Reading a minibinder interface on a Shewanella ankyrin repeat protein

A tryptophan, the only one in the sequence, sits in a loop among a glutamate, an asparagine and a glutamine. It belongs to our target, an ankyrin repeat domain-containing protein from an unclassified Shewanella, and our sequence may cover just one domain.

Here is the target: MKKLSFIIGALFLHLSLTPTANAGDSSTFSTQDIIGFHNAASRGKVDELTVYIDRGIDINIVEWNQNDTALIKAAKFCQVPIATILLDKGADKAIKNDSDKNALDYALESSFHKGCPELAELLN

And here is the starting minibinder, 75 residues long: SIAKRLKVILEEQIDANFDIVDEARAANAENPSEELDNTILSALTAIYILFSELYEVGKIIAAEEAAEEEGGGGQ

Predicted starting complex, target first:
């Protein structure tokens, strides 16, 4: 019986998708995780950023709105410690967003947060 | 200036939404719910939008400061 059979079937499909992930599986990142990763880069939340990296997030993953990388977010807000960590982990500094700008381009807009020249030096 | 006041407000709203995320994550860890998941996503999305606004306000502030240096010679 039961109208619950459809719900149970959906739950089995869900369980098959979620609990089979191996430790360090980078394919298991939700929309929340992707947004959270980019928000951490924008704010300079090093501890939170590191949690995502240790879980194996694609260091170059882009967010949906402008296709920014986390490195671009760090450059926009002059988050030097974030940029340092991302570069150390192999972030691709050449990736451009929908505005055709990479992280260096944003760092060279030097007037936003003072100390953007320091980040520009890291990027070139 | 108005732009500097707006920057403060945007930063306060960013921090308030990070607090919402932290509180909702803690509650979700005790009693998982779709409603808490939606709250977290909405707050994260709000933070993202607020950073977009903050970036534009920062450009306005930079232009104001550049104009003040030229006009004031305050160096």
């Amino acid at each position: 019986m039961k109208k619950l059979s459809f719900i149970i079937g959906a739950l089995f499909l869900h369980l098959s998708l979620t609990p089979t992930a191996n430790a360090g599986d980078s394919s298991t990142f939700s929309t929340q995780d992707i947004i959270g990763f980019h928000n951490a880069a924008s704010r300079g939340k090093v501890d939170e950023l590191t949690v995502y990296i240790d879980r194996g997030i694609d260091i170059n993953i882009v967010e949906w709105n402008q296709n920014d990388t986390a490195l671009i977010k760090a450059a926009k807000f002059c988050q030097v410690p974030i940029a340092t960590i991302l570069l150390d982990k192999g972030a691709d500094k050449a990736i451009k967003n929908d505005s055709d700008k990479n992280a260096l381009d944003y760092a060279l807009e030097s007037s936003f947060h003072k100390g953007c020249p320091e980040l520009a030096e890291l990027l070139n | 200036s108005i732009a500097k006041r707006l920057k403060v407000i945007l930063e306060e709203q960013i921090d308030a939404n990070f607090d919402i995320v932290d509180e909702a994550r803690a509650a979700n860890a005790e009693n998982p719910s779709e409603e808490l998941d939606n709250t977290i996503l909405s707050a994260l999305t709000a933070i993202y939008i607020l950073f977009s606004e903050l970036y534009e306000v920062g450009k306005i502030i930079a232009a104001e400061e550049a104009a003040e240096e030229e006009g004031g010679g305050g160096q």

That tryptophan is W64. The binder lays its second helix along the target from Q32, past N39 and the W64 loop, to F77 and Y106, while its first helix faces target R43, K45 and E48. A script chooses the mutations, always applied to the best design so far. Nobody has measured affinity here, so every structure and binding outcome is a prediction.

We begin in the second helix with F51L and A62T, and predicted binding is sharply reduced. Binder F51 rests against target S42, R43 and F77, and A62 against S111. Neither replacement keeps a steady contact, and the binder adopts another pose. Leucine may be too small to stand in for the ring, though the threonine could share the blame.

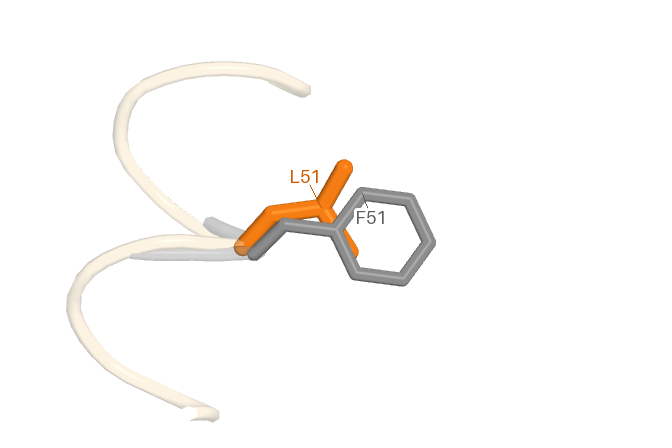
F51L, with the old binder overlaid on the new pose, shows the old side chain in gray and the new in orange, with no target residue (blue in these close-ups) near enough to draw. The close-ups each come from a single predicted structure, whose polar contacts are dashed; the discussion ignores those that don't recur across predictions.

Y48F with Y55L, on the same helix, underperforms badly in silico. Binder Y48 hydrogen-bonds to target E63 and N65, which phenylalanine's side chain cannot do. Y55 lies against target K76, F77, Y106 and F112, a broad surface for a leucine to cover. Both positions lose their hold, and the pose changes.

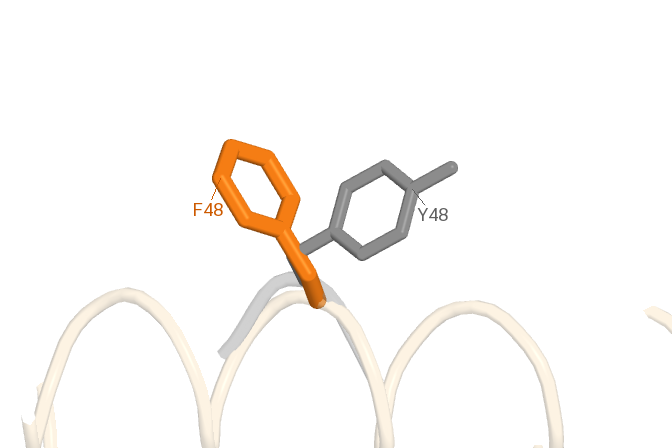
Y48F, with the old binder overlaid on the new pose and no target residue in drawing range.

The mutant carrying D37Y, L41N and F51Y is expected to hurt binding severely. In the starting design, binder D37 makes a backbone hydrogen bond with target Q32, L41 leans on that same glutamine, and F51 sits by F77. The mutant cannot be placed reliably, so we have no new contacts to interpret.

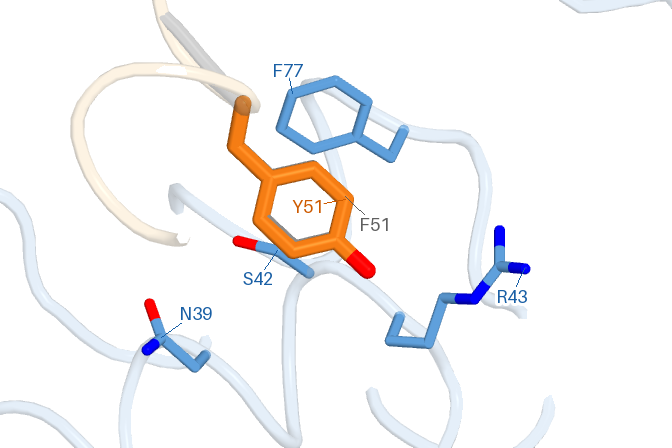
F51Y, overlaid on the earlier pose, with target N39, S42, R43 and F77.

I40T together with T45F is predicted to diminish binding greatly. In the second helix, I40 lies against target Q32 and T45 only grazes I35. One mutation trims a nonpolar side chain and the other adds bulk, but with no trustworthy pose we cannot tell which matters.

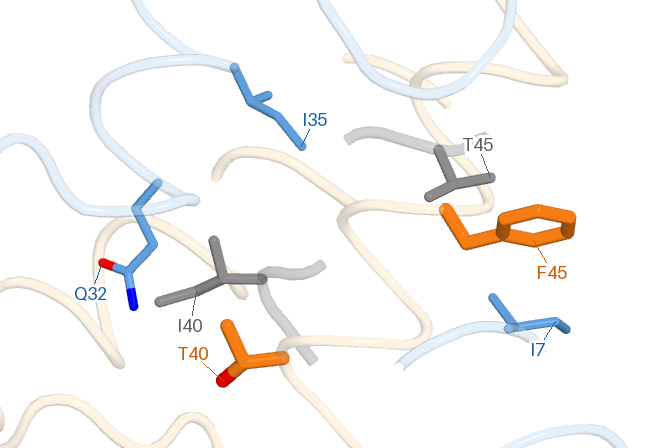
T45F and I40T, with target I7, Q32 and I35.

With F18L, F51Y and A62I, predicted binding falls steeply. F18, in the first helix, spans target N39, R43 and K45, whereas leucine reaches only R43. Y51 keeps the phenylalanine's partners, and I62 just brushes target F112. The pose shifts, bringing binder L41 to target T31 and Y48 to K73, but the salt bridges from binder D15 to R43 and R25 to E48 break. A loosened first helix is one possible explanation.

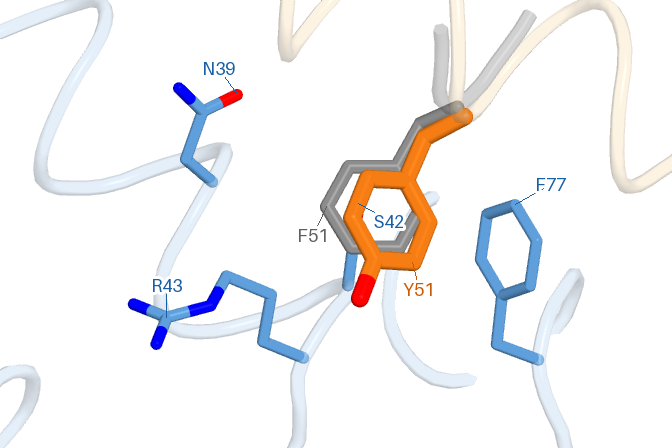
F51Y beside target N39, S42, R43 and F77.

Pairing D37Y with A62G gives a mutant that does far worse in silico. These positions meet opposite ends of the site, at target Q32 and S111, and no dependable pose emerges. Glycine tends to destabilize helices, and tyrosine is much bulkier than aspartate, so either might be responsible.

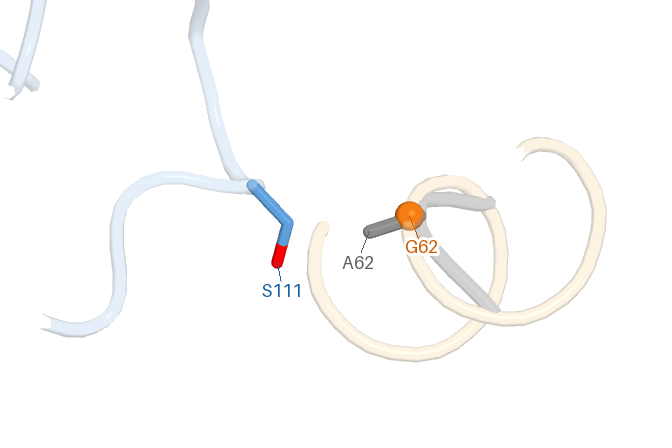
A62G, overlaid on the earlier pose, with target S111.

Next come T45I and Y48H, and predicted binding is improved. Binder I45 still only skims target I35. H48 gives up the tyrosine's hydrogen bonds but nestles against target E63, W64 and N65, and binder Y55 picks up S111. A smaller polar ring may suit this loop, though the mutations are not tested apart. Both carry forward into the best design so far.

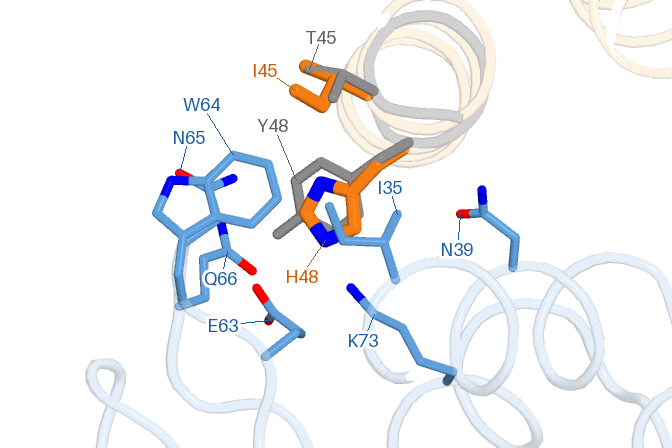
Y48H and T45I, with target I35, N39, E63, W64, N65, Q66 and K73.

F18H plus G58S is expected to hurt binding a great deal. In the first helix, H18 hydrogen-bonds to target R43 and E48 but no longer lies against N39 or K45, and binder R25 loses its salt bridge to E48. In the second, position 58 goes from grazing target S111 to resting on F112. New hydrogen bonds evidently do not guarantee a better prediction.

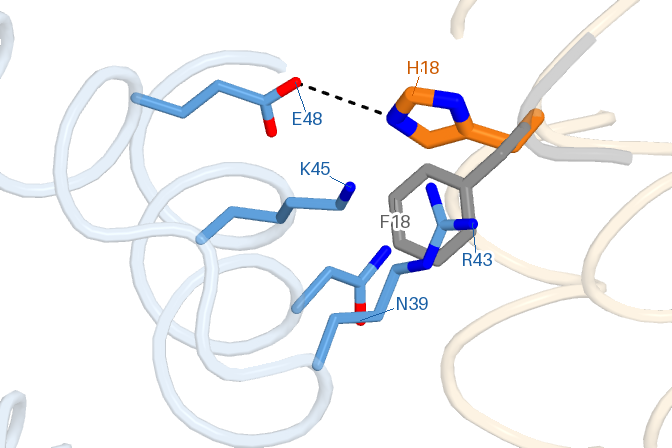
F18H among target N39, R43, K45 and E48.

The second-helix combination L41S, I45W and E69H underperforms in silico. S41 replaces packing against target Q32 with a hydrogen bond, W45 reaches target I35 and W64, and position 69 loses a faint touch on H113. Binder K7 and L54 also gain target F112. Most of this looks favorable, so the contacts do not explain the decline.

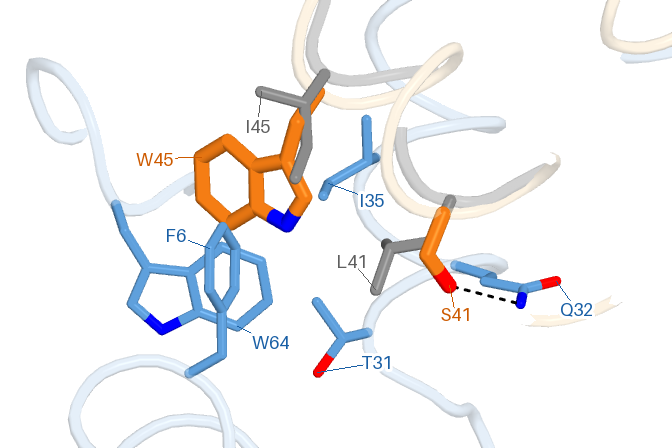
I45W and L41S, with target F6, T31, Q32, I35 and W64.

For D15Y with E69W, predicted binding drops heavily. D15, in the first helix, forms a salt bridge with target R43, and the uncharged tyrosine finds no lasting partner. Neither does W69, where glutamate was only marginally involved. Binder F18 slips off target K45, although S52 gains a hydrogen bond to Q66. Losing the charge pair seems the likeliest cause.

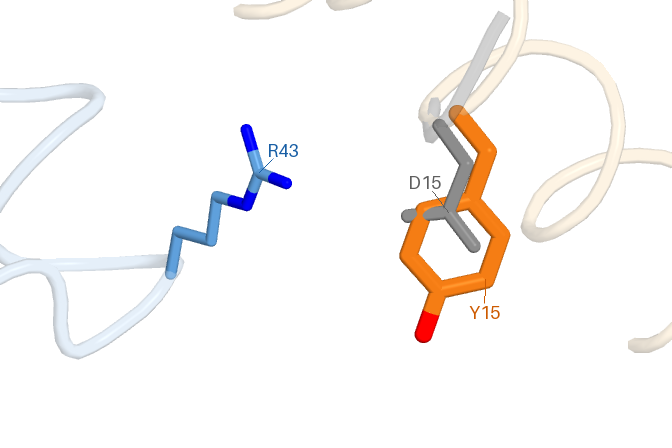
D15Y beside target R43.

F18Y and H48N are predicted to boost binding. In the second helix, N48 hydrogen-bonds to target N65 where histidine only packed against the loop. Binder S52 now bonds to N65 too, I49 settles against W64, and L41 reaches T31. A compact amide may let the helix sit closer to this polar loop. Y18 packs only on target R43, and binder R25 loses its salt bridge, so similar losses in earlier mutants need not explain their outcomes. Both mutations are kept.

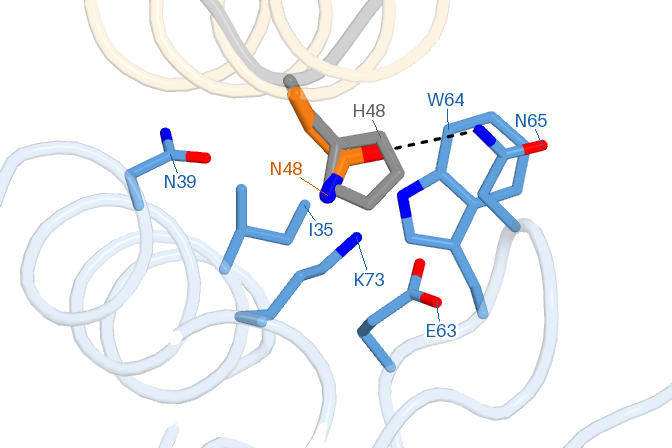
H48N with target I35, N39, E63, W64, N65 and K73.

When L41Y is combined with I47L, predicted binding is reduced. Y41 meets target T31 and Q32 just as leucine does, but L47 hardly reaches N39, which isoleucine lies against. Binder I49 and S52 let go of the W64 loop, and gains elsewhere, including a salt bridge from binder E11 to target R43, apparently do not compensate.

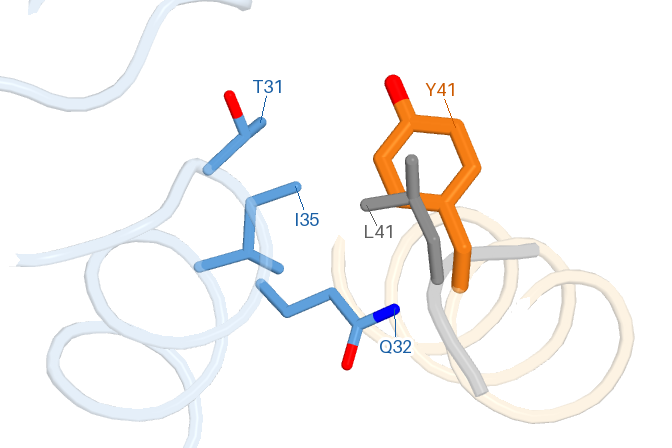
L41Y with target T31, Q32 and I35.

R25S with I40V leaves predicted binding essentially unchanged. By now R25, in the first helix, makes only glancing contact with target Y52, and serine makes no steady one. V40 still rests on target Q32, though binder L41 leaves T31. Both positions seem to tolerate shorter side chains here, but neither mutation is retained.

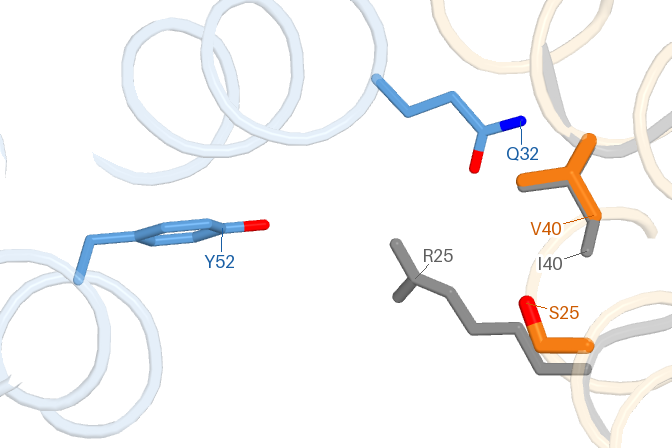
I40V and R25S, with target Q32 and Y52.

The mutant with L41T, L44F and A63L, all in the second helix, outperforms the best design so far in silico. F44 keeps the backbone hydrogen bond to target N39 and extends its packing from Q32 to I35 and G36. Glycine has no side chain, which plausibly leaves room for a ring. T41 trades packing for a hydrogen bond to Q32, as serine did in a mutant that fared worse, and position 63 stays out of contact. Binder D37 adds a bond to Q32, Y18 reaches K45, and R25 pairs with E48 again. All three mutations carry forward.

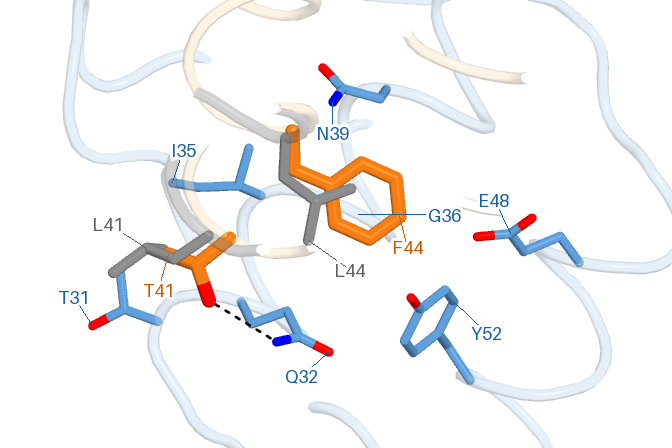
L44F and L41T, with target T31, Q32, I35, G36, N39, E48 and Y52.

I47T and Y55F, again in the second helix, are expected to hurt binding. T47 still touches target N39, and F55 still lies on K76, F77 and Y106, but without a hydroxyl it cannot keep the tyrosine's hydrogen bond to E109. Binder Y18 and N48 also lose their hydrogen bonds with N39, so the cost may arise at either site.

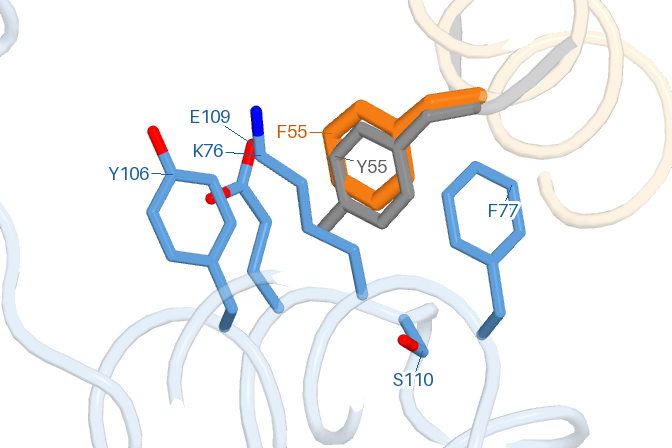
Y55F, with the old binder overlaid on the new pose, beside target K76, F77, Y106, E109 and S110.

With F44N, Y55K and K59R, predicted binding is drastically reduced. The mutations remove the ring over target I35 and G36 and the ring against F77 and Y106, while position 59 only grazes E109 beforehand. No credible pose is found. Losing these aromatic surfaces, and placing a lysine near target K76, are reasonable suspects.

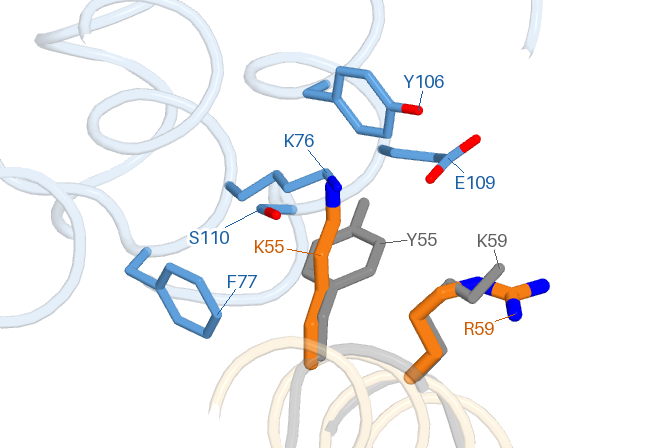
Y55K and K59R, overlaid on the earlier pose, with target K76, F77, Y106, E109 and S110.

The best design overall is therefore the one carrying F18Y, L41T, L44F, T45I, Y48N and A63L. It far outperforms the starting design in silico, and its interface is modelled with confidence.

Its sequence is: SIAKRLKVILEEQIDANYDIVDEARAANAENPSEELDNTITSAFIAINILFSELYEVGKIIALEEAAEEEGGGGQ

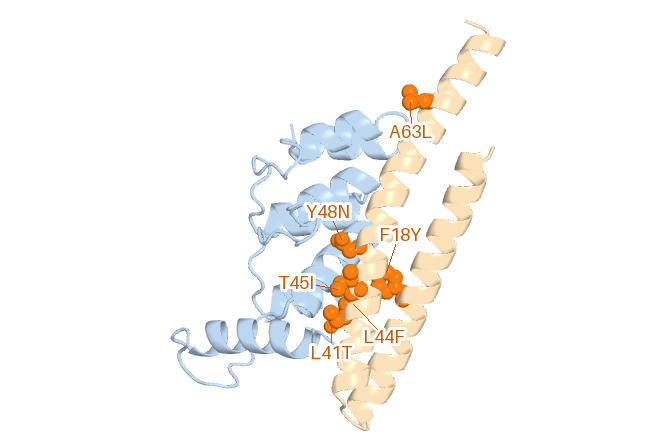
The final complex, with the target in pale blue, the binder in pale orange and the side chains that differ from the start as orange spheres.

So what does this target want? Bearing in mind that mutations always arrive in groups, the predictions favor aromatic side chains along the binder's second helix: F44 over target Q32, I35 and G36, F51 against S42, R43 and F77, and Y55 against K76, F77 and Y106, its hydroxyl within reach of E109. At the loop they favor a compact polar residue, N48, bonding to target E63 and N65, with binder S52 alongside and I49 on W64. Binder I47 covers target N39, while D37, T41 and a nonpolar residue at 40 surround Q32. In the first helix, they favor an acid at 15 facing target R43 and a large aromatic at 18, with R25 apparently dispensable in the one setting tested.

The predictions argue against giving up the rings at binder positions 44, 51 and 55, removing the charge at 15, or putting leucine or histidine at 18. Every mutant that alters D37, I47 or A62 also underperforms, though always in the company of other mutations.